Interviewer: A phenylalanine on one of the target's helices lies in the middle of this site, with binder side chains gathered around it. The target is a DUF3231 family protein from Bacillaceae, or possibly one domain of it, and the binder is a 66-residue minibinder.

The target sequence is: MKKQWFMLDVFGEKRPLTAAEVDNLFTNLQRNALGVAALTGFSQVTQHKDVKQFFLKGLEIGNKHIKLFRSKLEESKLPAPMGWDSEITNSTAYTFSDKLMMFFTSGLIGLSIGYYGTAVSQSPRGDITAMYNRLSLEVQLYSEDGANIMIKNGWLEQPPMASDRDELIRNK

The starting design is: DKDEAEKVLSEAAKDLQALVNGSISKKEYKKKFKKVEKKLNKAAEKAPDPKKSFIKLLIKALKAFI

The predicted pose of the binder on its target:
Amino acid sequence: MKKQWFMLDVFGEKRPLTAAEVDNLFTNLQRNALGVAALTGFSQVTQHKDVKQFFLKGLEIGNKHIKLFRSKLEESKLPAPMGWDSEITNSTAYTFSDKLMMFFTSGLIGLSIGYYGTAVSQSPRGDITAMYNRLSLEVQLYSEDGANIMIKNGWLEQPPMASDRDELIRNK
Amino acid sequence: DKDEAEKVLSEAAKDLQALVNGSISKKEYKKKFKKVEKKLNKAAEKAPDPKKSFIKLLIKALKAFI
Repeated sequence: MKKQWFMLDVFGEKRPLTAAEVDNLFTNLQRNALGVAALTGFSQVTQHKDVKQFFLKGLEIGNKHIKLFRSKLEESKLPAPMGWDSEITNSTAYTFSDKLMMFFTSGLIGLSIGYYGTAVSQSPRGDITAMYNRLSLEVQLYSEDGANIMIKNGWLEQPPMASDRDELIRNK
Repeated sequence: DKDEAEKVLSEAAKDLQALVNGSISKKEYKKKFKKVEKKLNKAAEKAPDPKKSFIKLLIKALKAFI
């Protein structure tokens, strides 16, 4: 009975969030808020149209995820962290290359996918698990869009491959 | 003529990619991040706003993703 109650959203009334479920919602909300703030700044200095559109899509996705995580916390009458209230600045005082901004963003996306996976394993309440699975797929598709842009522009390098054991043994 | 912030952010992005693709461990990444954070903080102190504030925002983002 308590095991089924623990996952009860699938079958009825929602139980309170566990401490781990709260922590994952809170930290993933904060990560998305900081990600949105970074992408807002990147979108203002982007030179390539497709890179700008990619960052703007990231803002849309990030804001959607923030809203959903906040909603889950507020449903439980828990405080949600303040969204990162970044104002868009009209500064042209800094220039990061589009390649660098894409690499930085791609890395954060990859880590975010990892954190959503951890959150799935630590969030047995069925509505929370289902939410993370949907959101993780959305982030994975967004990651593919970013990889395609970097390939098209010749920016994506081959990841390090597994070591060749014959080469390691023969190394003189 | 690249500025220091761009060089250090490039280092950070390479370390992120290495972590994501599994070529370095999370423990190894944390060691690298401590060095990168110091360099980014130094670059931020030398930069005028709004570049200074944006570099500090990027440091916060990197820390949240540890």

How does the binder sit?

Designer: That phenylalanine is the target's F104. The binder lays helices 1 and 3 across it and the neighbouring helical surface, reaching the target's loop from N90 to S97. Every structure and outcome here is computed, not measured.

Interviewer: In which direction does the first trial, L58→M in binder helix 3, push predicted binding?

Designer: Sharply downward. Leucine rests against the target's F42, F96 and F104. Methionine keeps F42 and F104 but loses F96, and the binder's K51 leaves the target's Y94. A branched, less flexible side chain probably fills this aromatic cluster better. The starting design stays.

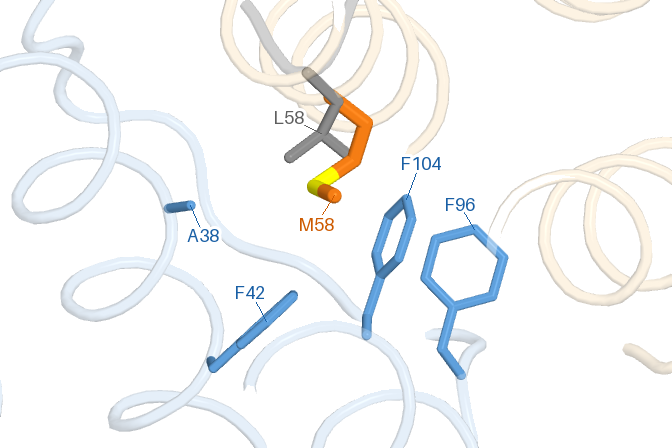
L58→M among target F42, F96 and F104, with the old side chain gray, the new one orange and target residues blue. The close-ups each come from a single predicted structure, whose polar contacts are dashed; the text follows the consensus of the predictions, so the two can differ.

Interviewer: Rate P50→D, at the start of helix 3: helps, hurts, or neutral?

Designer: It helps, by prediction. Proline lies against the target's S91 and A93, whereas aspartate makes a backbone-to-backbone hydrogen bond with T92. The binder's E6 also gains a hydrogen bond to the target's S97. A small polar residue seems to suit this loop, and the change is carried forward.

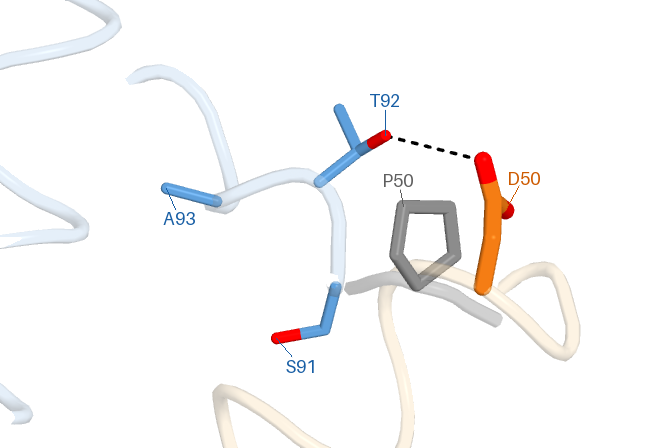
P50→D beside target S91, T92 and A93.

Interviewer: What do D1→A and D3→E, at the binder's N-terminus, do to its affinity?

Designer: They raise the predicted affinity. Neither aspartate has a steady target contact; A1 now just grazes the target's Y94, and E3 still makes no lasting contact. But the binder's K2, between them, settles against Y94 and hydrogen-bonds to T95, including its backbone. That may outweigh E6 losing the target's S97 and L100, and binder F54 losing F96. I can't credit either change alone. Both join D50 in the best design so far.

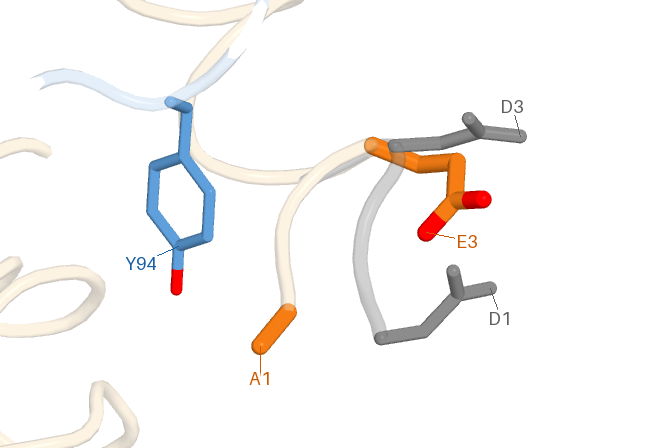
D1→A and D3→E, shown with target Y94.

Interviewer: Would ordering K14→R with Q17→H, both in helix 1, give me a better binder than I have now?

Designer: No, the prediction is an equivalent binder. Lysine and arginine both only brush the target's F103. Histidine preserves glutamine's hydrogen bonds to S106 and the F103 backbone and adds one to the G107 backbone, with no evident benefit. Neither change is kept.

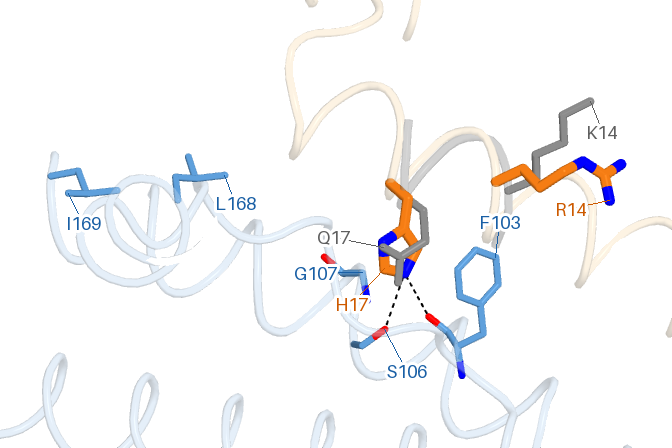
K14→R and Q17→H with target F103, S106 and G107.

Interviewer: Which way does binding move with A47→I, in the loop before helix 3, plus D50→Y?

Designer: Downward, in the model. Isoleucine touches the target's Y94 as alanine does. Tyrosine, though, gives up aspartate's hydrogen bonds to T92 and hardly reaches S91, while the binder's K2 loses its bonds to T95. Weaker anchoring to the target loop is a plausible cause, but the two changes aren't separated.

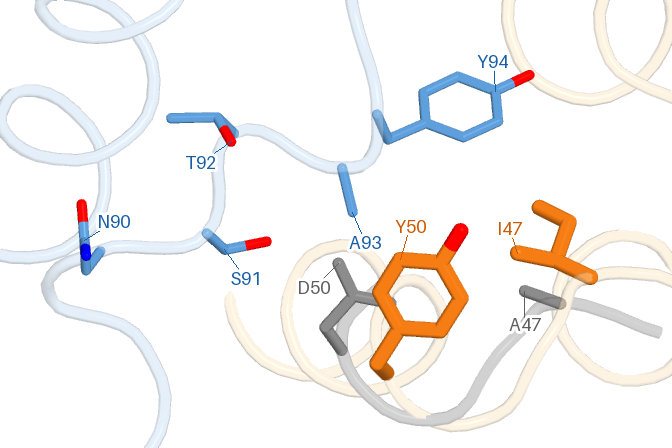
A47→I and D50→Y along the target loop from N90 to Y94.

Interviewer: Rate Q17→H on its own.

Designer: Neutral, as predicted. Histidine again holds the target's F103 and S106 and adds the G107 backbone bond, while the binder's V20 loses G107. Either polar side chain appears to serve, so Q17 stays. Comparison with the earlier pair also suggests that K14→R matters little.

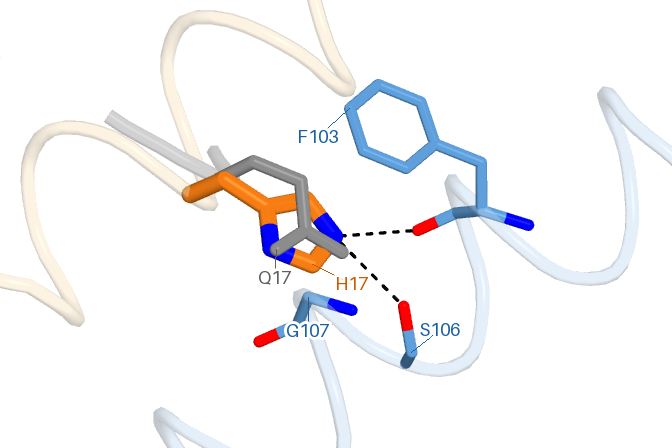
Q17→H beside target F103, S106 and G107.

Interviewer: What does L9→K, in helix 1, do to affinity?

Designer: It lowers the predicted affinity greatly. Leucine nestles among the target's F96, L100 and F104. Lysine keeps the first two and finds the T95 backbone, but loses F104, and the binder's K2 lets go of Y94 and T95. One new hydrogen bond probably can't pay for putting a charge in this greasy patch.

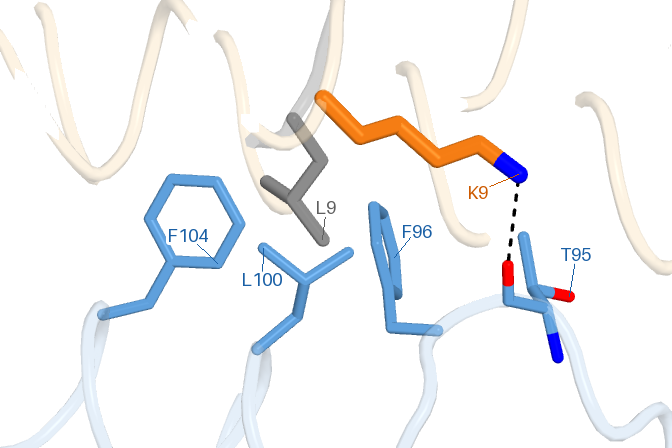
L9→K with target T95, F96, L100 and F104.

Interviewer: Would K14→Y with F65→W, near the end of helix 3, be a better binder to order?

Designer: No, a worse one is predicted. Tyrosine makes fuller contact with the target's F103 than lysine does. F65 sits against the target's R31, L108, L111 and S112; tryptophan adds G35 and hydrogen-bonds to S112 and the L108 backbone. However, the salt bridge from binder K60 to target E87 disappears. The larger ring may shift the helix, though either change could be responsible.

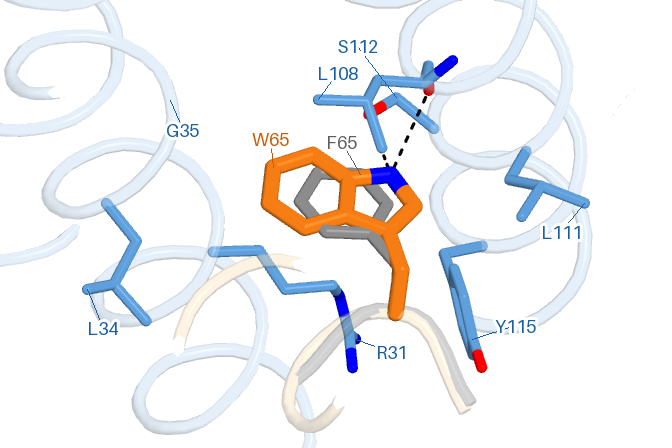
F65→W among target R31, G35, L108, L111, S112 and Y115.

Interviewer: In which direction does K14→R with S53→F, in helix 3, push binding?

Designer: The prediction goes down. Arginine loses lysine's faint touch on the target's F103. Serine lies against the target's S91, whereas phenylalanine reaches to I88, and the binder's K2 loses its T95 bonds. Since K14→R seems harmless earlier, I suspect the bulky ring beside the loop.

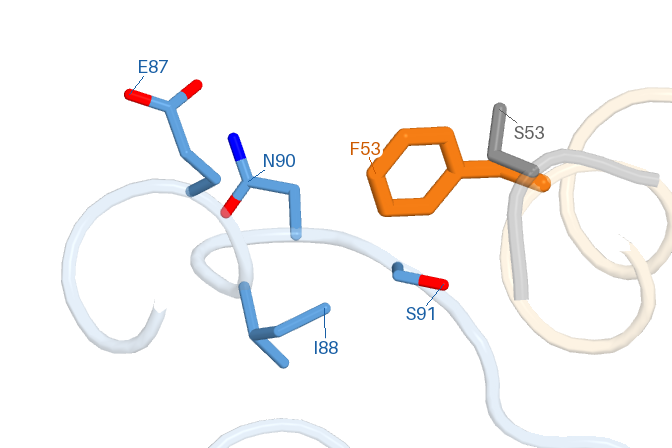
S53→F near target I88 and S91.

Interviewer: V20→I, in helix 1: helps, hurts, or neutral?

Designer: It's predicted to be neutral. Both branched side chains cover the target's G107, G110 and L111. Those glycines leave a shallow surface that apparently accepts an extra carbon without rewarding it. Valine stays.

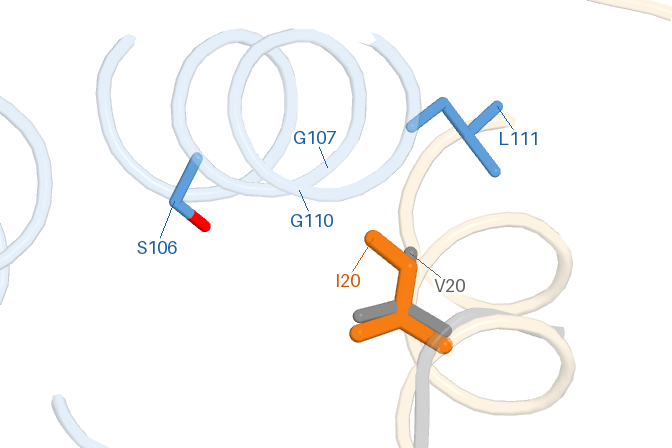
V20→I over target G107, G110 and L111.

Interviewer: What happens to affinity with A12→Y in helix 1 and F54→Y in helix 3?

Designer: The computed affinity falls a long way. Y12 presses on the target's F104, which alanine only skims. F54 fits between the target's A38, G41 and F42 and the loop from S91 to A93; tyrosine there hydrogen-bonds to the A38 backbone but loses F42. Binder L16 also loses F104, and Q17 its bond to S106. Crowding at either position could explain it.

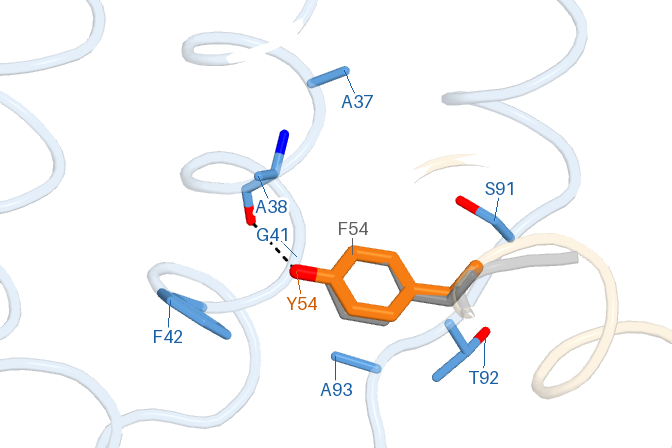
F54→Y with target A38, G41, F42 and S91 to A93.

Interviewer: Would ordering L62→K, in helix 3, get me a better binder?

Designer: No, a far worse one by prediction. Leucine leans on the target's F104. With lysine, the model can't place the binder reliably, so I have no new contacts to describe. A charge beside that hydrophobic ring is the likely problem.

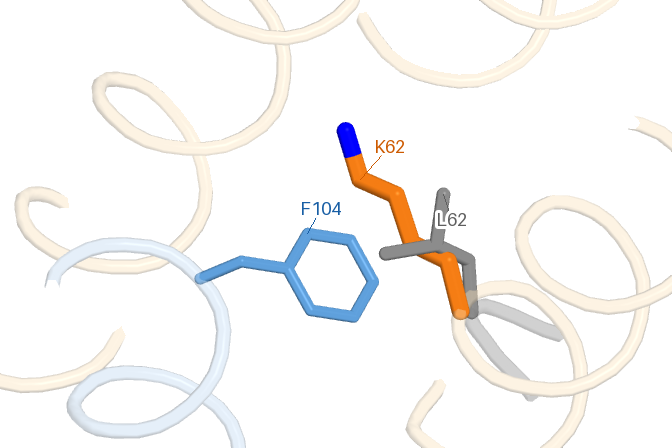
L62→K shown with target F104.

Interviewer: Which way does L9→F push binding?

Designer: Downward, according to the model. Phenylalanine keeps leucine's contacts with the target's F96, L100 and F104 and even adds F42, while the binder's K2 loses a hydrogen bond to T95. Being hydrophobic is apparently not enough here; the shape seems to matter too.

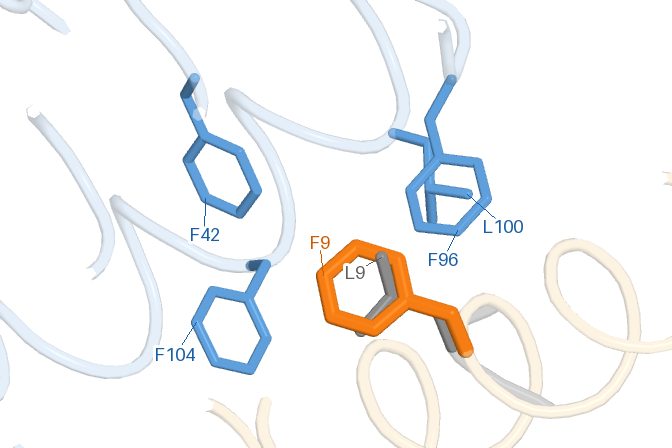
L9→F among target F42, F96, L100 and F104.

Interviewer: How do you rate L9→W?

Designer: It hurts the prediction badly. Tryptophan touches the target's F96 and F104 but loses L100. Binder E6 comes off F96, and K2 loses its bonds to T95. The larger ring probably displaces the start of helix 1, which fits the milder loss with phenylalanine.

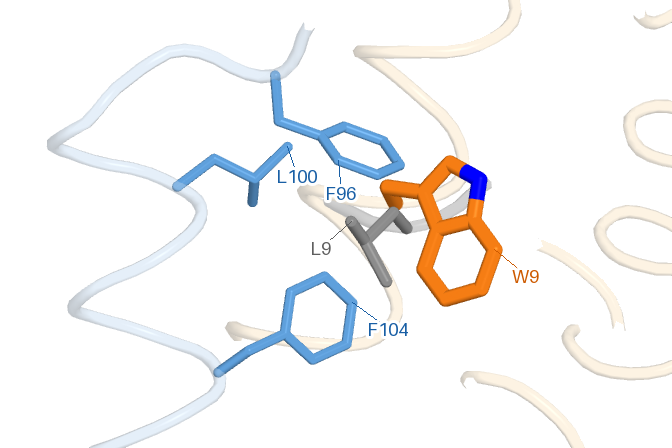
L9→W with target F96, L100 and F104.

Interviewer: What does E6→M in helix 1, together with D50→G, do to affinity?

Designer: It lowers the modelled affinity steeply. Methionine lies on the target's F96 just as glutamate does. Glycine scarcely meets T92 and loses aspartate's hydrogen bonds, while binder K51 loses T92 and K2 its T95 bonds. Glycine has a backbone NH, as tyrosine does, so aspartate's side chain may be what secures this loop. Both of those replacements come with a second change, so that remains an inference.

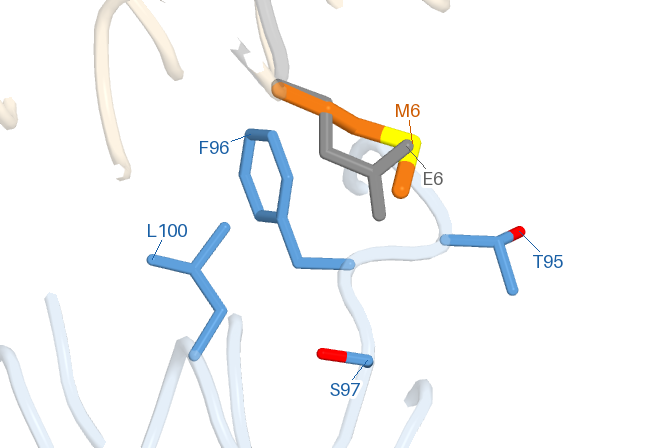
E6→M beside target T95, F96, S97 and L100.

Interviewer: Would I get a better binder by ordering K14→R with F54→M?

Designer: No, a much worse one is expected. Arginine again makes no steady contact. Methionine keeps the target's A38, G41 and F42 but drops phenylalanine's contacts with S91, T92 and A93, and the binder's K2 loses its T95 bonds. Position 54 is the likelier cause: the phenyl ring seems well shaped to bridge the target's helix and loop.

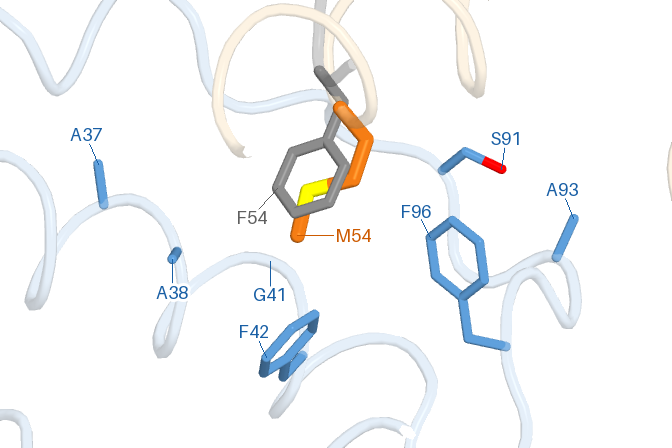
F54→M with target A38, G41, F42, S91 and A93.

Interviewer: Where do A13→L and L19→K, both in helix 1, send binding?

Designer: Downward, by prediction. L13 adds the target's L100 to alanine's contacts with F103 and F104, while K19 keeps only a trace of leucine's contact with L111. Between them, binder L16 trades F104 and L108 for G107 and L111. Extra bulk at 13 or lost hydrophobic cover at 19 could each be the reason.

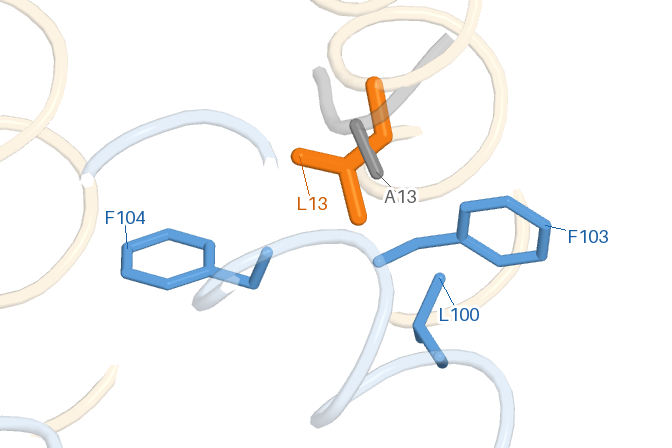
A13→L against target L100, F103 and F104.

Interviewer: Rate A13→P: helps, hurts, or neutral?

Designer: It hurts, by a large predicted margin. Proline touches the target's F103 and F104 as alanine does, so those contacts don't explain it. Proline lacks the backbone NH that a mid-helix residue needs and probably distorts helix 1. Consistent with that, binder A5, L16 and V20 lose the target's Y94, F104 and G107, respectively.

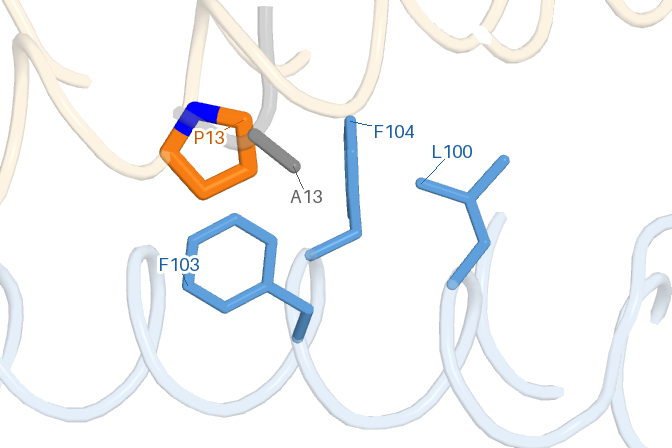
A13→P beside target L100, F103 and F104.

Interviewer: Which design comes out best overall?

Designer: The one carrying D1→A, D3→E and P50→D. It is predicted to bind far better than the start, with a confidently modelled interface.

Its sequence is: AKEEAEKVLSEAAKDLQALVNGSISKKEYKKKFKKVEKKLNKAAEKAPDDKKSFIKLLIKALKAFI

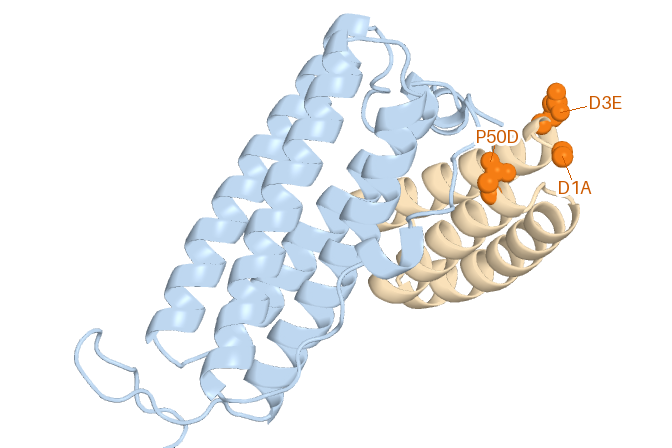
The final complex, with the target pale blue, the binder pale orange and side chains that differ from the start as orange spheres.

Interviewer: So what does this target want from a binder?

Designer: The predictions favor a closely fitted hydrophobic centre, with leucines at binder positions 9, 58 and 62 around the target's F104. With less certainty, they favor alanine at 12 and 13, phenylalanine at 54 between the target's helix and loop, and L19 and F65 against the target's L111.

At the edge they favor polar anchors on the target loop: D50 bonded to T92, and K2, flanked by A1 and E3, bonded to T95. There is some freedom at binder position 17, which takes glutamine or histidine, and at 20, which takes valine or isoleucine.

They disfavor lysine in the hydrophobic centre, aromatic rings at 9, methionine at 58, proline in the middle of helix 1 and probably bulk at 53. Extra contacts alone are a poor guide, since several designs gain them and still lose predicted affinity, often as K2 loosens its hold on the target loop.